Researcher: How does an antibody grip a largely helical surface where acidic, basic and oily side chains lie close together? Burying a charge costs it its water, so the binder has to offer something in return. Our target is a Cro/C1-type HTH DNA-binding domain-containing protein.

The target sequence is: MGDLNRKICDYVATEWIGETQAKTEFALNHNIDEKTARRIYNDKNYTITLYTLNKICEARNIKLSEFFKLLDL

The starting antibody Fv is: VH: QVQLLQSGAELVRPGSSVKISCKASGYTFTDYVIHWVKQRPGQGLEWIGQIFPRRDSTHYNGNFRDKATLTADKSSSTAYMHLSSLTSEDSAVYFCARRADGGKAFKYWGQGTLVTVSA VL: DIQMTQSPASLSVSVGETVTITCRASENIQKKLIWYQQKQGKSPQLLVYAVSNLADGVPSRFSGSGSGTQYSLKINSLQSEDFGSYYCQHSYAYPRTFGAGTKLEIK

Structure prediction before any mutation:
Amino acid sequence: MGDLNRKICDYVATEWIGETQAKTEFALNHNIDEKTARRIYNDKNYTITLYTLNKICEARNIKLSEFFKLLDL
Amino acid sequence: QVQLLQSGAELVRPGSSVKISCKASGYTFTDYVIHWVKQRPGQGLEWIGQIFPRRDSTHYNGNFRDKATLTADKSSSTAYMHLSSLTSEDSAVYFCARRADGGKAFKYWGQGTLVTVSA
Amino acid sequence: DIQMTQSPASLSVSVGETVTITCRASENIQKKLIWYQQKQGKSPQLLVYAVSNLADGVPSRFSGSGSGTQYSLKINSLQSEDFGSYYCQHSYAYPRTFGAGTKLEIK
Repeated sequence: MGDLNRKICDYVATEWIGETQAKTEFALNHNIDEKTARRIYNDKNYTITLYTLNKICEARNIKLSEFFKLLDL
Repeated sequence: QVQLLQSGAELVRPGSSVKISCKASGYTFTDYVIHWVKQRPGQGLEWIGQIFPRRDSTHYNGNFRDKATLTADKSSSTAYMHLSSLTSEDSAVYFCARRADGGKAFKYWGQGTLVTVSA
Repeated sequence: DIQMTQSPASLSVSVGETVTITCRASENIQKKLIWYQQKQGKSPQLLVYAVSNLADGVPSRFSGSGSGTQYSLKINSLQSEDFGSYYCQHSYAYPRTFGAGTKLEIK
């Protein structure tokens, strides 16, 4: 399950957070704490919760089920 | 000023391998994805894949999954592409590129590295 | 994979003419469309991003348009420095893909 968590966090960090220069802006726009955004971006060992992932997906107008299809899971 | 400086041309034999470097300067290396692009002589552009140095995250075009390996050395701000099991189809110019400060367009390009695979 | 069908493959035109290059995506790419110019022996250069935004230093005779699956690059009053190759690219999904290119030759 660490592999799944790593894949989720890698995707969010690379394709979504990596588009912005300001992690505070990402956090605000996705209804999560700035600390959480920075941990996803920087901490390879950060474990994301389903609650947090769902908030990010909702802000991007994508269902959680569709997000997992993007990871080919 | 953002600069991507690639290693020099390579003349190699079929079946061998090559490692191309892309040294970045003028920005925070770990904050930007490095993309790799192939261009065969007289032909178009093909995206090989990308590496995000902060997380060592890679994504490959499926056509290159068994051909290319992308790595990054954060201490030297250098990205690398290793190409294996070379054939004549791998003879090309290879570019590294970085996105603009906003969005995903490739604003900054290396000068290209010519790889020639010759029997 | 999203295929980018670019046309024409080549075009021979005179200075002062107006040129339109088209790029069709195999699926809706939601305006994540980029154009590059590449002169012989050089690296590609960013020309247009997000369909219609000109990169720094790009003359106003260039314009981009489109949505959904259909996009165009227009060059009004072609100049001699405009010859070279033009590529569209989408940034919508993995893998990133380019059109096959349009070689613009001055007649």

Modeller: Every structure and verdict on binding here is computed, and none rests on an experiment. H: and L: mark the binder's heavy and light chains, and residues without a prefix belong to the target. Numbering runs sequentially along each chain. Each candidate is made from, and compared with, the best design so far, the reference.

Researcher: The first candidate has arginine in place of L:Gln30, a CDR-L1 residue with no lasting hold on the target. Quick sanity check: gain, loss, or wash?

Modeller: A predicted gain. The arginine forms a salt bridge with Glu66, so its length and positive charge probably put an idle position to work. This candidate becomes the reference.

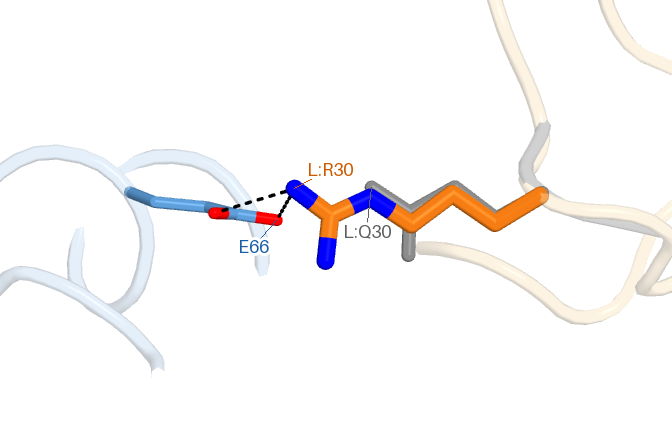
Arginine in place of L:Gln30 near Glu66, with the old binder laid onto the new pose, the old side chain gray, the new one orange and the target blue. These views use one predicted model apiece and draw its polar contacts as dashes; some don't hold up in repeat predictions, and the text doesn't count them.

Researcher: In CDR-H2, H:Arg55 pairs with Asp10, rests against Cys9, Asp10 and Ala13, and hydrogen-bonds to the Ile40 backbone. Its own backbone bonds to Arg6, whose like charge sits close. Hypothetically, would glycine in its place make binding worse or better?

Modeller: Worse, by prediction. Glycine only grazes Arg6 and Asp10. H:Ser57 picks up a hydrogen bond to Asp10, but that apparently cannot replace the arginine's salt bridge and packing.

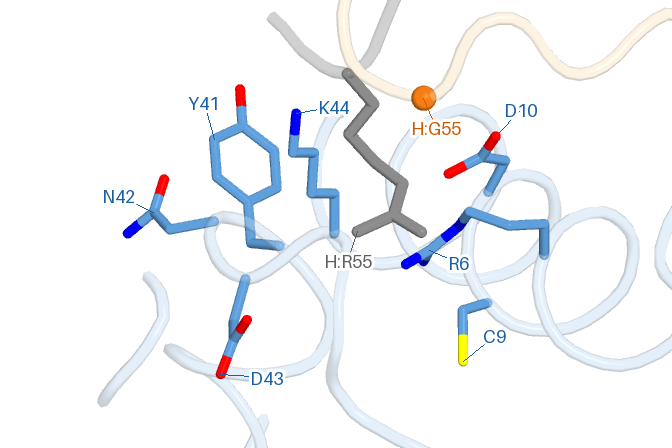
Glycine in place of H:Arg55, with Arg6, Cys9 and Asp10.

Researcher: L:Ala93 in CDR-L3 lies against Leu70. In your opinion, does aspartate in its place push affinity up or down?

Modeller: Far down, in the prediction, and no reliable bound arrangement emerges. There are no new contacts to read, but a carboxylate beside an oily leucine would plausibly lose water without gaining a partner.

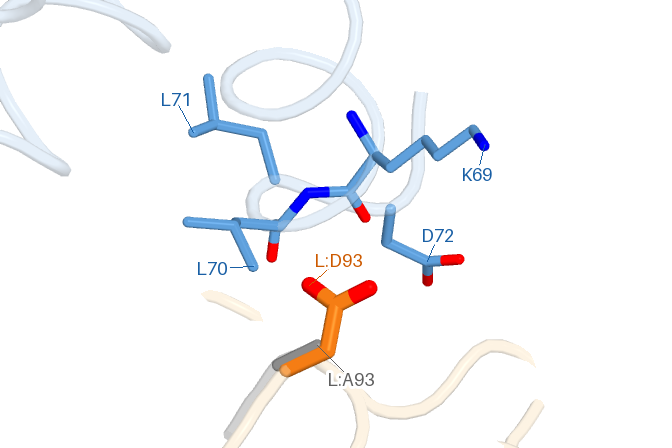
Aspartate in place of L:Ala93, laid onto the earlier design's pose beside Lys69, Leu70, Leu71 and Asp72.

Researcher: Its neighbour L:Tyr94 contacts Tyr11, Glu15 and Leu71, hydrogen-bonds to Glu15, and shares a backbone hydrogen bond with Leu70. Does valine in its place make the binder stickier?

Modeller: No, it is predicted to be much less sticky, with no trustworthy placement on the target. A short, branched side chain probably cannot cover the surface that the ring spans.

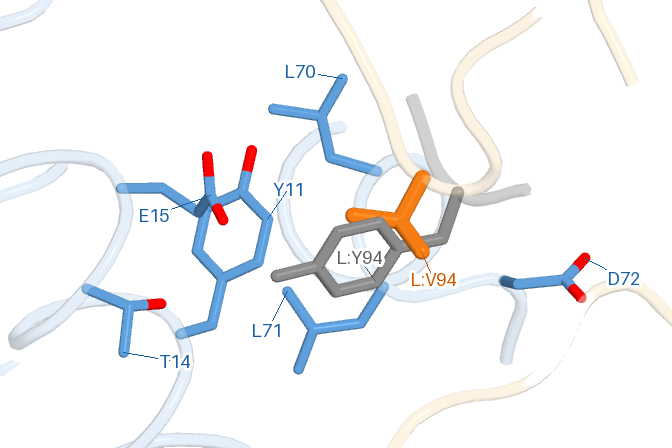
Valine in place of L:Tyr94, with Tyr11, Glu15, Leu70 and Leu71.

Researcher: H:Lys104 in CDR-H3 lies along Glu15 and Glu19, forms salt bridges with them, and bonds to the Glu15 backbone. Is binding better with arginine in its place, or not?

Modeller: Not better; it is computed to be worse. Arginine keeps Glu15 but loses Glu19 and comes near the positive Arg60. The charge is unchanged, so the likely trouble is where the bulkier group puts it.

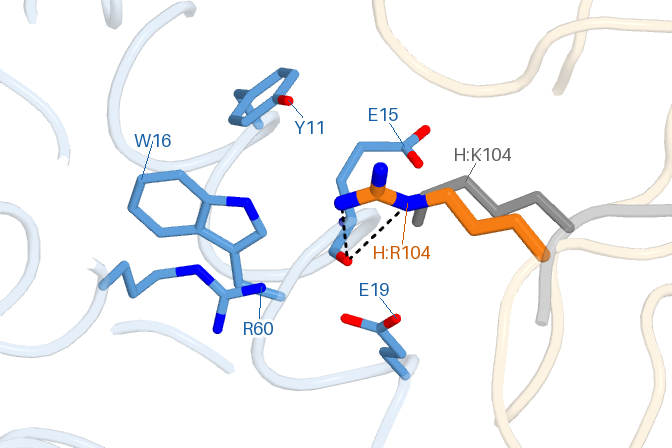
Arginine in place of H:Lys104, with Glu15, Glu19 and Arg60.

Researcher: I need a short answer: what is the expected effect of threonine in place of H:Arg55, the partner of Asp10 and the Ile40 backbone?

Modeller: It is expected to diminish binding greatly. The complex cannot be modelled with confidence. Threonine lacks arginine's reach and charge, and its branching near the backbone may be why it fares even worse than glycine.

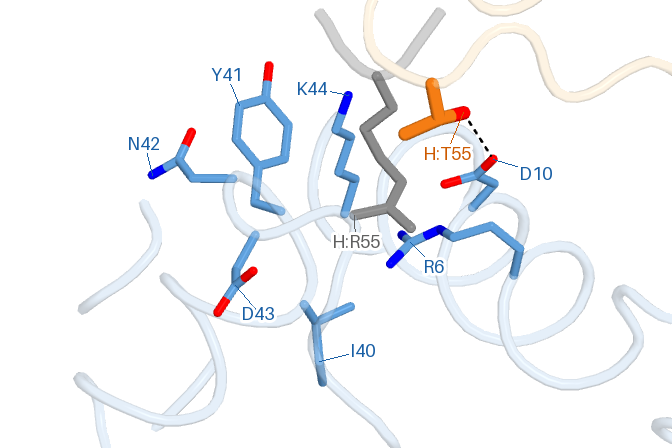
Threonine in place of H:Arg55, with Arg6, Asp10 and Ile40.

Researcher: This candidate has lysine in place of H:Gln50, threonine in place of H:Arg54, and histidine in place of L:Tyr94. In CDR-H2, the glutamine bonds to Glu15, while the arginine touches Tyr41 and bonds to Asn42. The tyrosine spans Tyr11, Glu15 and Leu71. Gain, loss, or wash?

Modeller: A predicted loss. The lysine bonds to Thr14 and pairs with Glu15, but the threonine merely touches Asn42. The histidine meets Tyr11, Glu15 and Asp72, giving up Leu71 and the hydrogen bonds to Glu15 and Leu70. Those losses may outweigh the new salt bridge, though no single mutation can be blamed.

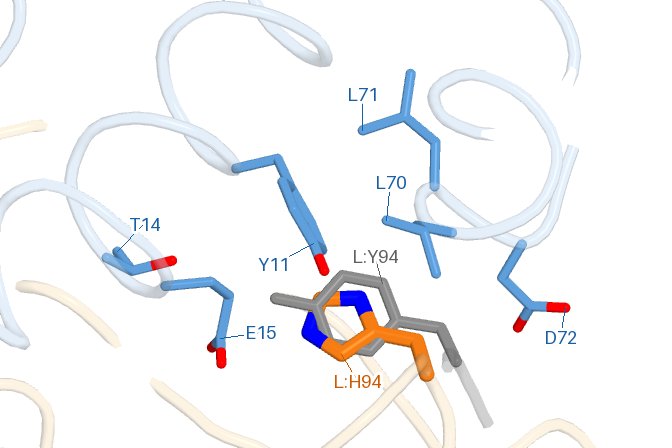
Histidine in place of L:Tyr94, with Tyr11, Glu15, Leu71 and Asp72.

Researcher: Would tyrosine in place of H:Arg55, which lies across Cys9, Asp10 and Ala13, make binding worse or better?

Modeller: Far worse, as modelled, and no dependable binding position appears. Bulk alone seems insufficient: a rigid, neutral ring cannot supply the salt bridge to Asp10 and may not fit where a flexible chain does.

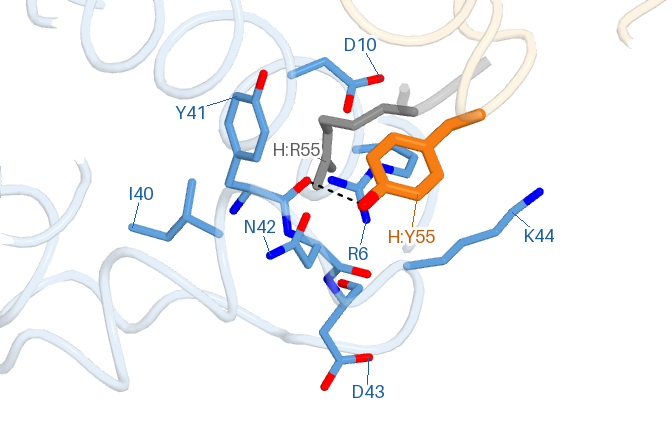
Tyrosine in place of H:Arg55, with Arg6, Asp10 and Ile40.

Researcher: What is your view of threonine in place of L:Tyr94, the ring against Tyr11, Glu15 and Leu71: affinity up or down?

Modeller: Predicted affinity goes sharply down, leaving the bound arrangement uncertain. Threonine offers a hydroxyl but is shaped like valine, which suggests that a hydroxyl cannot make up for the missing ring.

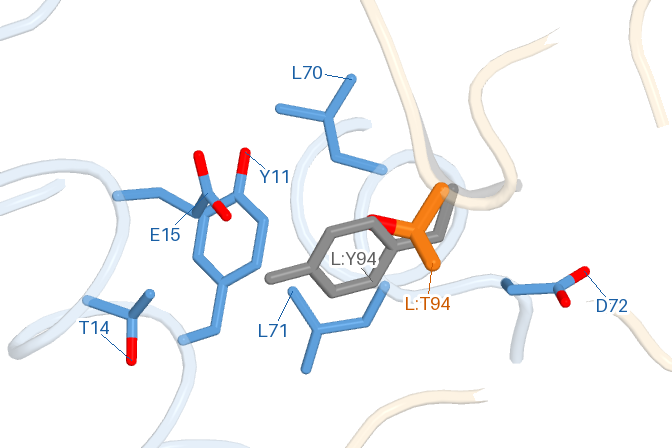
Threonine in place of L:Tyr94, laid onto the earlier design's pose beside Tyr11, Glu15 and Leu71.

Researcher: Now take asparagine in place of H:Arg54, arginine in place of H:Ser57, and leucine in place of L:Tyr94. The old CDR-H2 arginine meets Tyr41 and Asn42, the nearby serine touches Asp10, and the tyrosine covers Tyr11, Glu15 and Leu71. Is this binder stickier?

Modeller: No, far less sticky by prediction, with no convincing complex to inspect. Losing the ring would fit the valine and threonine results, but either heavy-chain mutation could contribute.

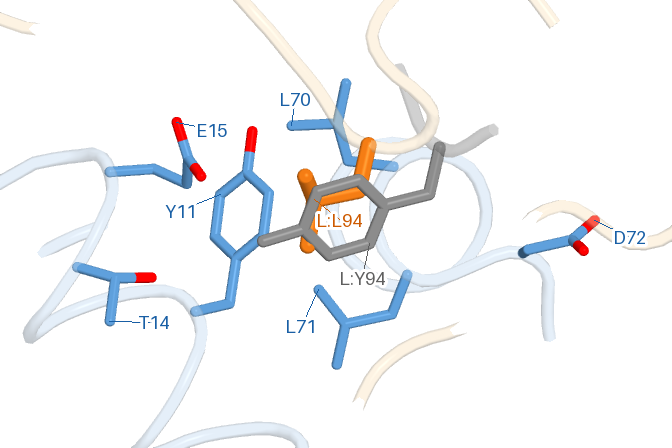
Leucine in place of L:Tyr94, with Tyr11, Glu15 and Leu71.

Researcher: H:Gly103 in CDR-H3 just brushes Glu19. Is binding better with serine in its place, or not?

Modeller: Better, yes, in the prediction. Serine also only brushes Glu19, so its own contacts do not explain the gain. Elsewhere, H:Gly102 gains a backbone-to-backbone bond with Glu19 and H:Asp31 engages Gln21, while H:Lys104 loses its Glu15 salt bridge. Being less flexible than glycine, serine may favor a useful loop shape. It joins L:Arg30 in the reference.

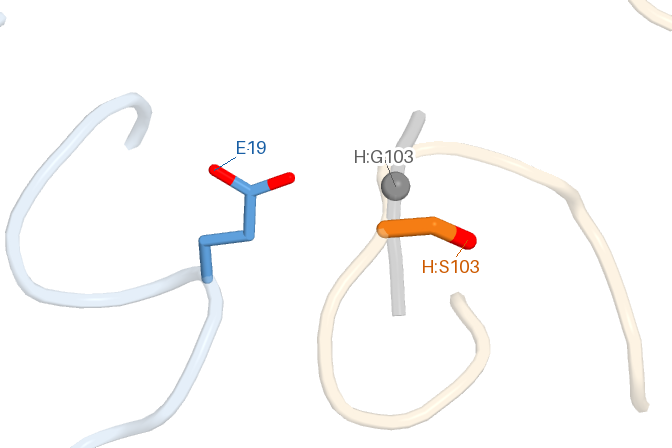
Serine in place of H:Gly103, with Glu19.

Researcher: Briefly, what is the expected effect of arginine in place of that H:Ser103, at the edge of Glu19?

Modeller: It is expected to diminish binding. Arginine finds no stable partner, despite the nearby acid. H:Lys104 regains its Glu15 salt bridge, but H:Asp31 lets go of Gln21 and H:Arg55 loses a bond to the Asp43 backbone. The large side chain may shift how the binder sits.

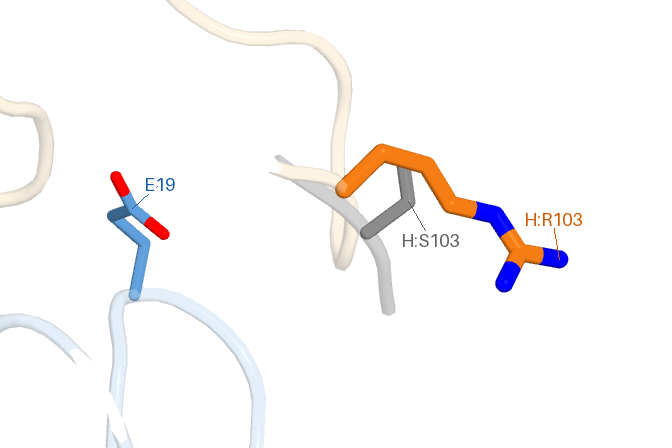
Arginine in place of H:Ser103, with Glu19.

Researcher: In this reference, L:Tyr94 rests on Tyr11 and Glu15 and hydrogen-bonds to Glu15. Quick check on phenylalanine in its place: gain, loss, or wash?

Modeller: A predicted wash, so the reference stays. Phenylalanine keeps the packing, drops the Glu15 hydrogen bond and makes a backbone bond with Leu70. The ring appears to matter and the hydroxyl to be dispensable.

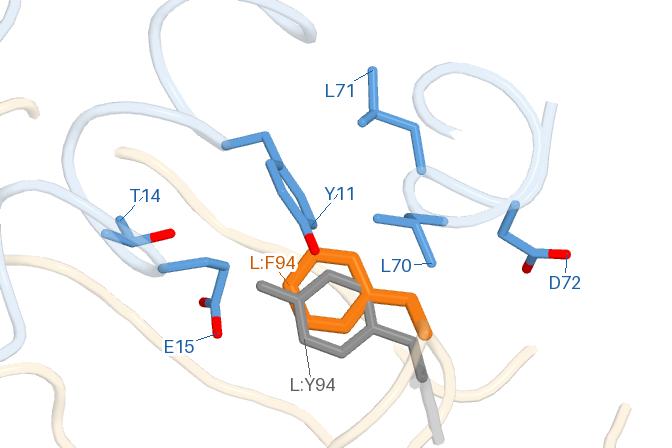
Phenylalanine in place of L:Tyr94, with Tyr11, Glu15 and Leu70.

Researcher: Consider tyrosine in place of H:Phe52, asparagine in place of H:Arg54, and leucine in place of H:Gly102. The CDR-H2 phenylalanine sits against Ala13, Thr14 and Tyr41, the arginine meets Tyr41 and Asn42, and the CDR-H3 glycine bonds to the Glu19 backbone. Would binding be worse or better?

Modeller: Worse, as computed. The tyrosine gains a hydrogen bond to Tyr41 but leaves Ala13, the asparagine keeps Tyr41 without bonding to Asn42, and the leucine holds nothing consistently. The lost hydrogen bonds may be responsible, but the mutations' effects cannot be separated.

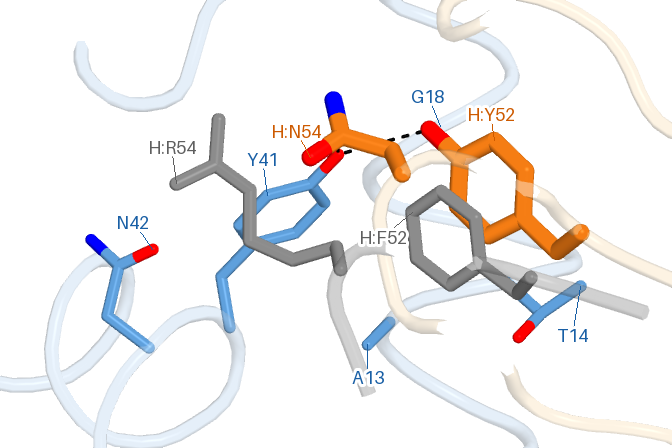
Tyrosine in place of H:Phe52 and asparagine in place of H:Arg54, with Ala13, Thr14, Tyr41 and Asn42.

Researcher: Another candidate has histidine in place of H:Arg54, phenylalanine in place of L:Tyr94, and glutamine in place of L:Arg96. H:Arg54 meets Tyr41 and Asn42, L:Tyr94 meets Tyr11 and Glu15, and L:Arg96 in CDR-L3 forms a salt bridge with Glu15. Do you see affinity going up or down?

Modeller: Up, by prediction, and all three mutations enter the reference. The histidine nestles against Tyr41 and Asn42, bonding to Asn42 and the Tyr41 backbone. The phenylalanine covers Tyr11, Glu15 and Leu71 and shares a backbone bond with Leu70, while the glutamine has no lasting contact. Phenylalanine alone makes little difference, so the histidine's fit is a plausible contributor, but nothing isolates it.

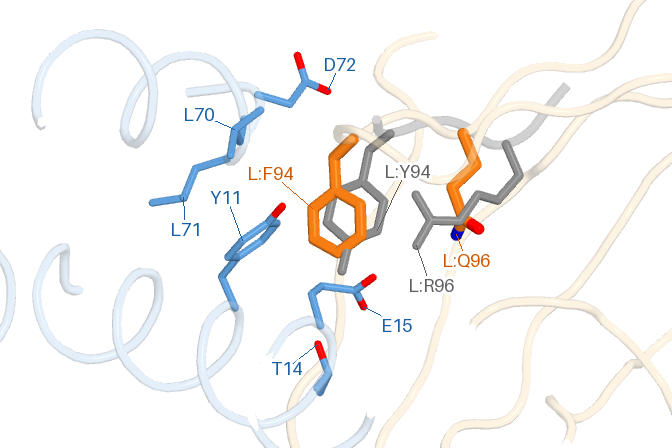
Phenylalanine in place of L:Tyr94 and glutamine in place of L:Arg96, with Tyr11, Glu15, Leu70 and Leu71.

Researcher: Which design comes out best overall?

Modeller: That one, carrying L:Arg30, H:Ser103, H:His54, L:Phe94 and L:Gln96. Its interface is modelled with confidence, and it is predicted to bind far better than the starting design.

Its sequence is: VH: QVQLLQSGAELVRPGSSVKISCKASGYTFTDYVIHWVKQRPGQGLEWIGQIFPHRDSTHYNGNFRDKATLTADKSSSTAYMHLSSLTSEDSAVYFCARRADGSKAFKYWGQGTLVTVSA VL: DIQMTQSPASLSVSVGETVTITCRASENIRKKLIWYQQKQGKSPQLLVYAVSNLADGVPSRFSGSGSGTQYSLKINSLQSEDFGSYYCQHSYAFPQTFGAGTKLEIK

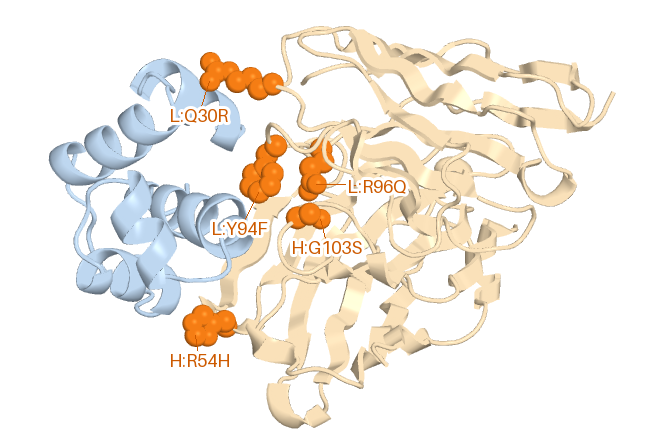
The whole final complex, with the target pale blue, the binder pale orange and side chains that differ from the start as orange spheres.

Researcher: What does this target want from a binder?

Modeller: The predictions favor well-placed positive charges facing its acids: H:Arg55 at Asp10, L:Arg30 at Glu66, and H:Lys104 along Glu15 and Glu19. H:Arg99 pairs with Glu15 and L:Lys32 with Glu19 in the final model, though neither is varied.

They also favor an aromatic ring, tyrosine or phenylalanine, at L:94, a small nonpolar alanine at L:93 against Leu70, and serine at H:103. H:Phe52 and H:His54 cover the Tyr41 region, although the histidine is supported only in combination.

They argue against replacing H:Arg55, putting short branched residues at L:94, or setting an acid beside Leu70. Nor is arginine useful near every acid: at H:103 it finds no partner, and at H:104 it approaches Arg60.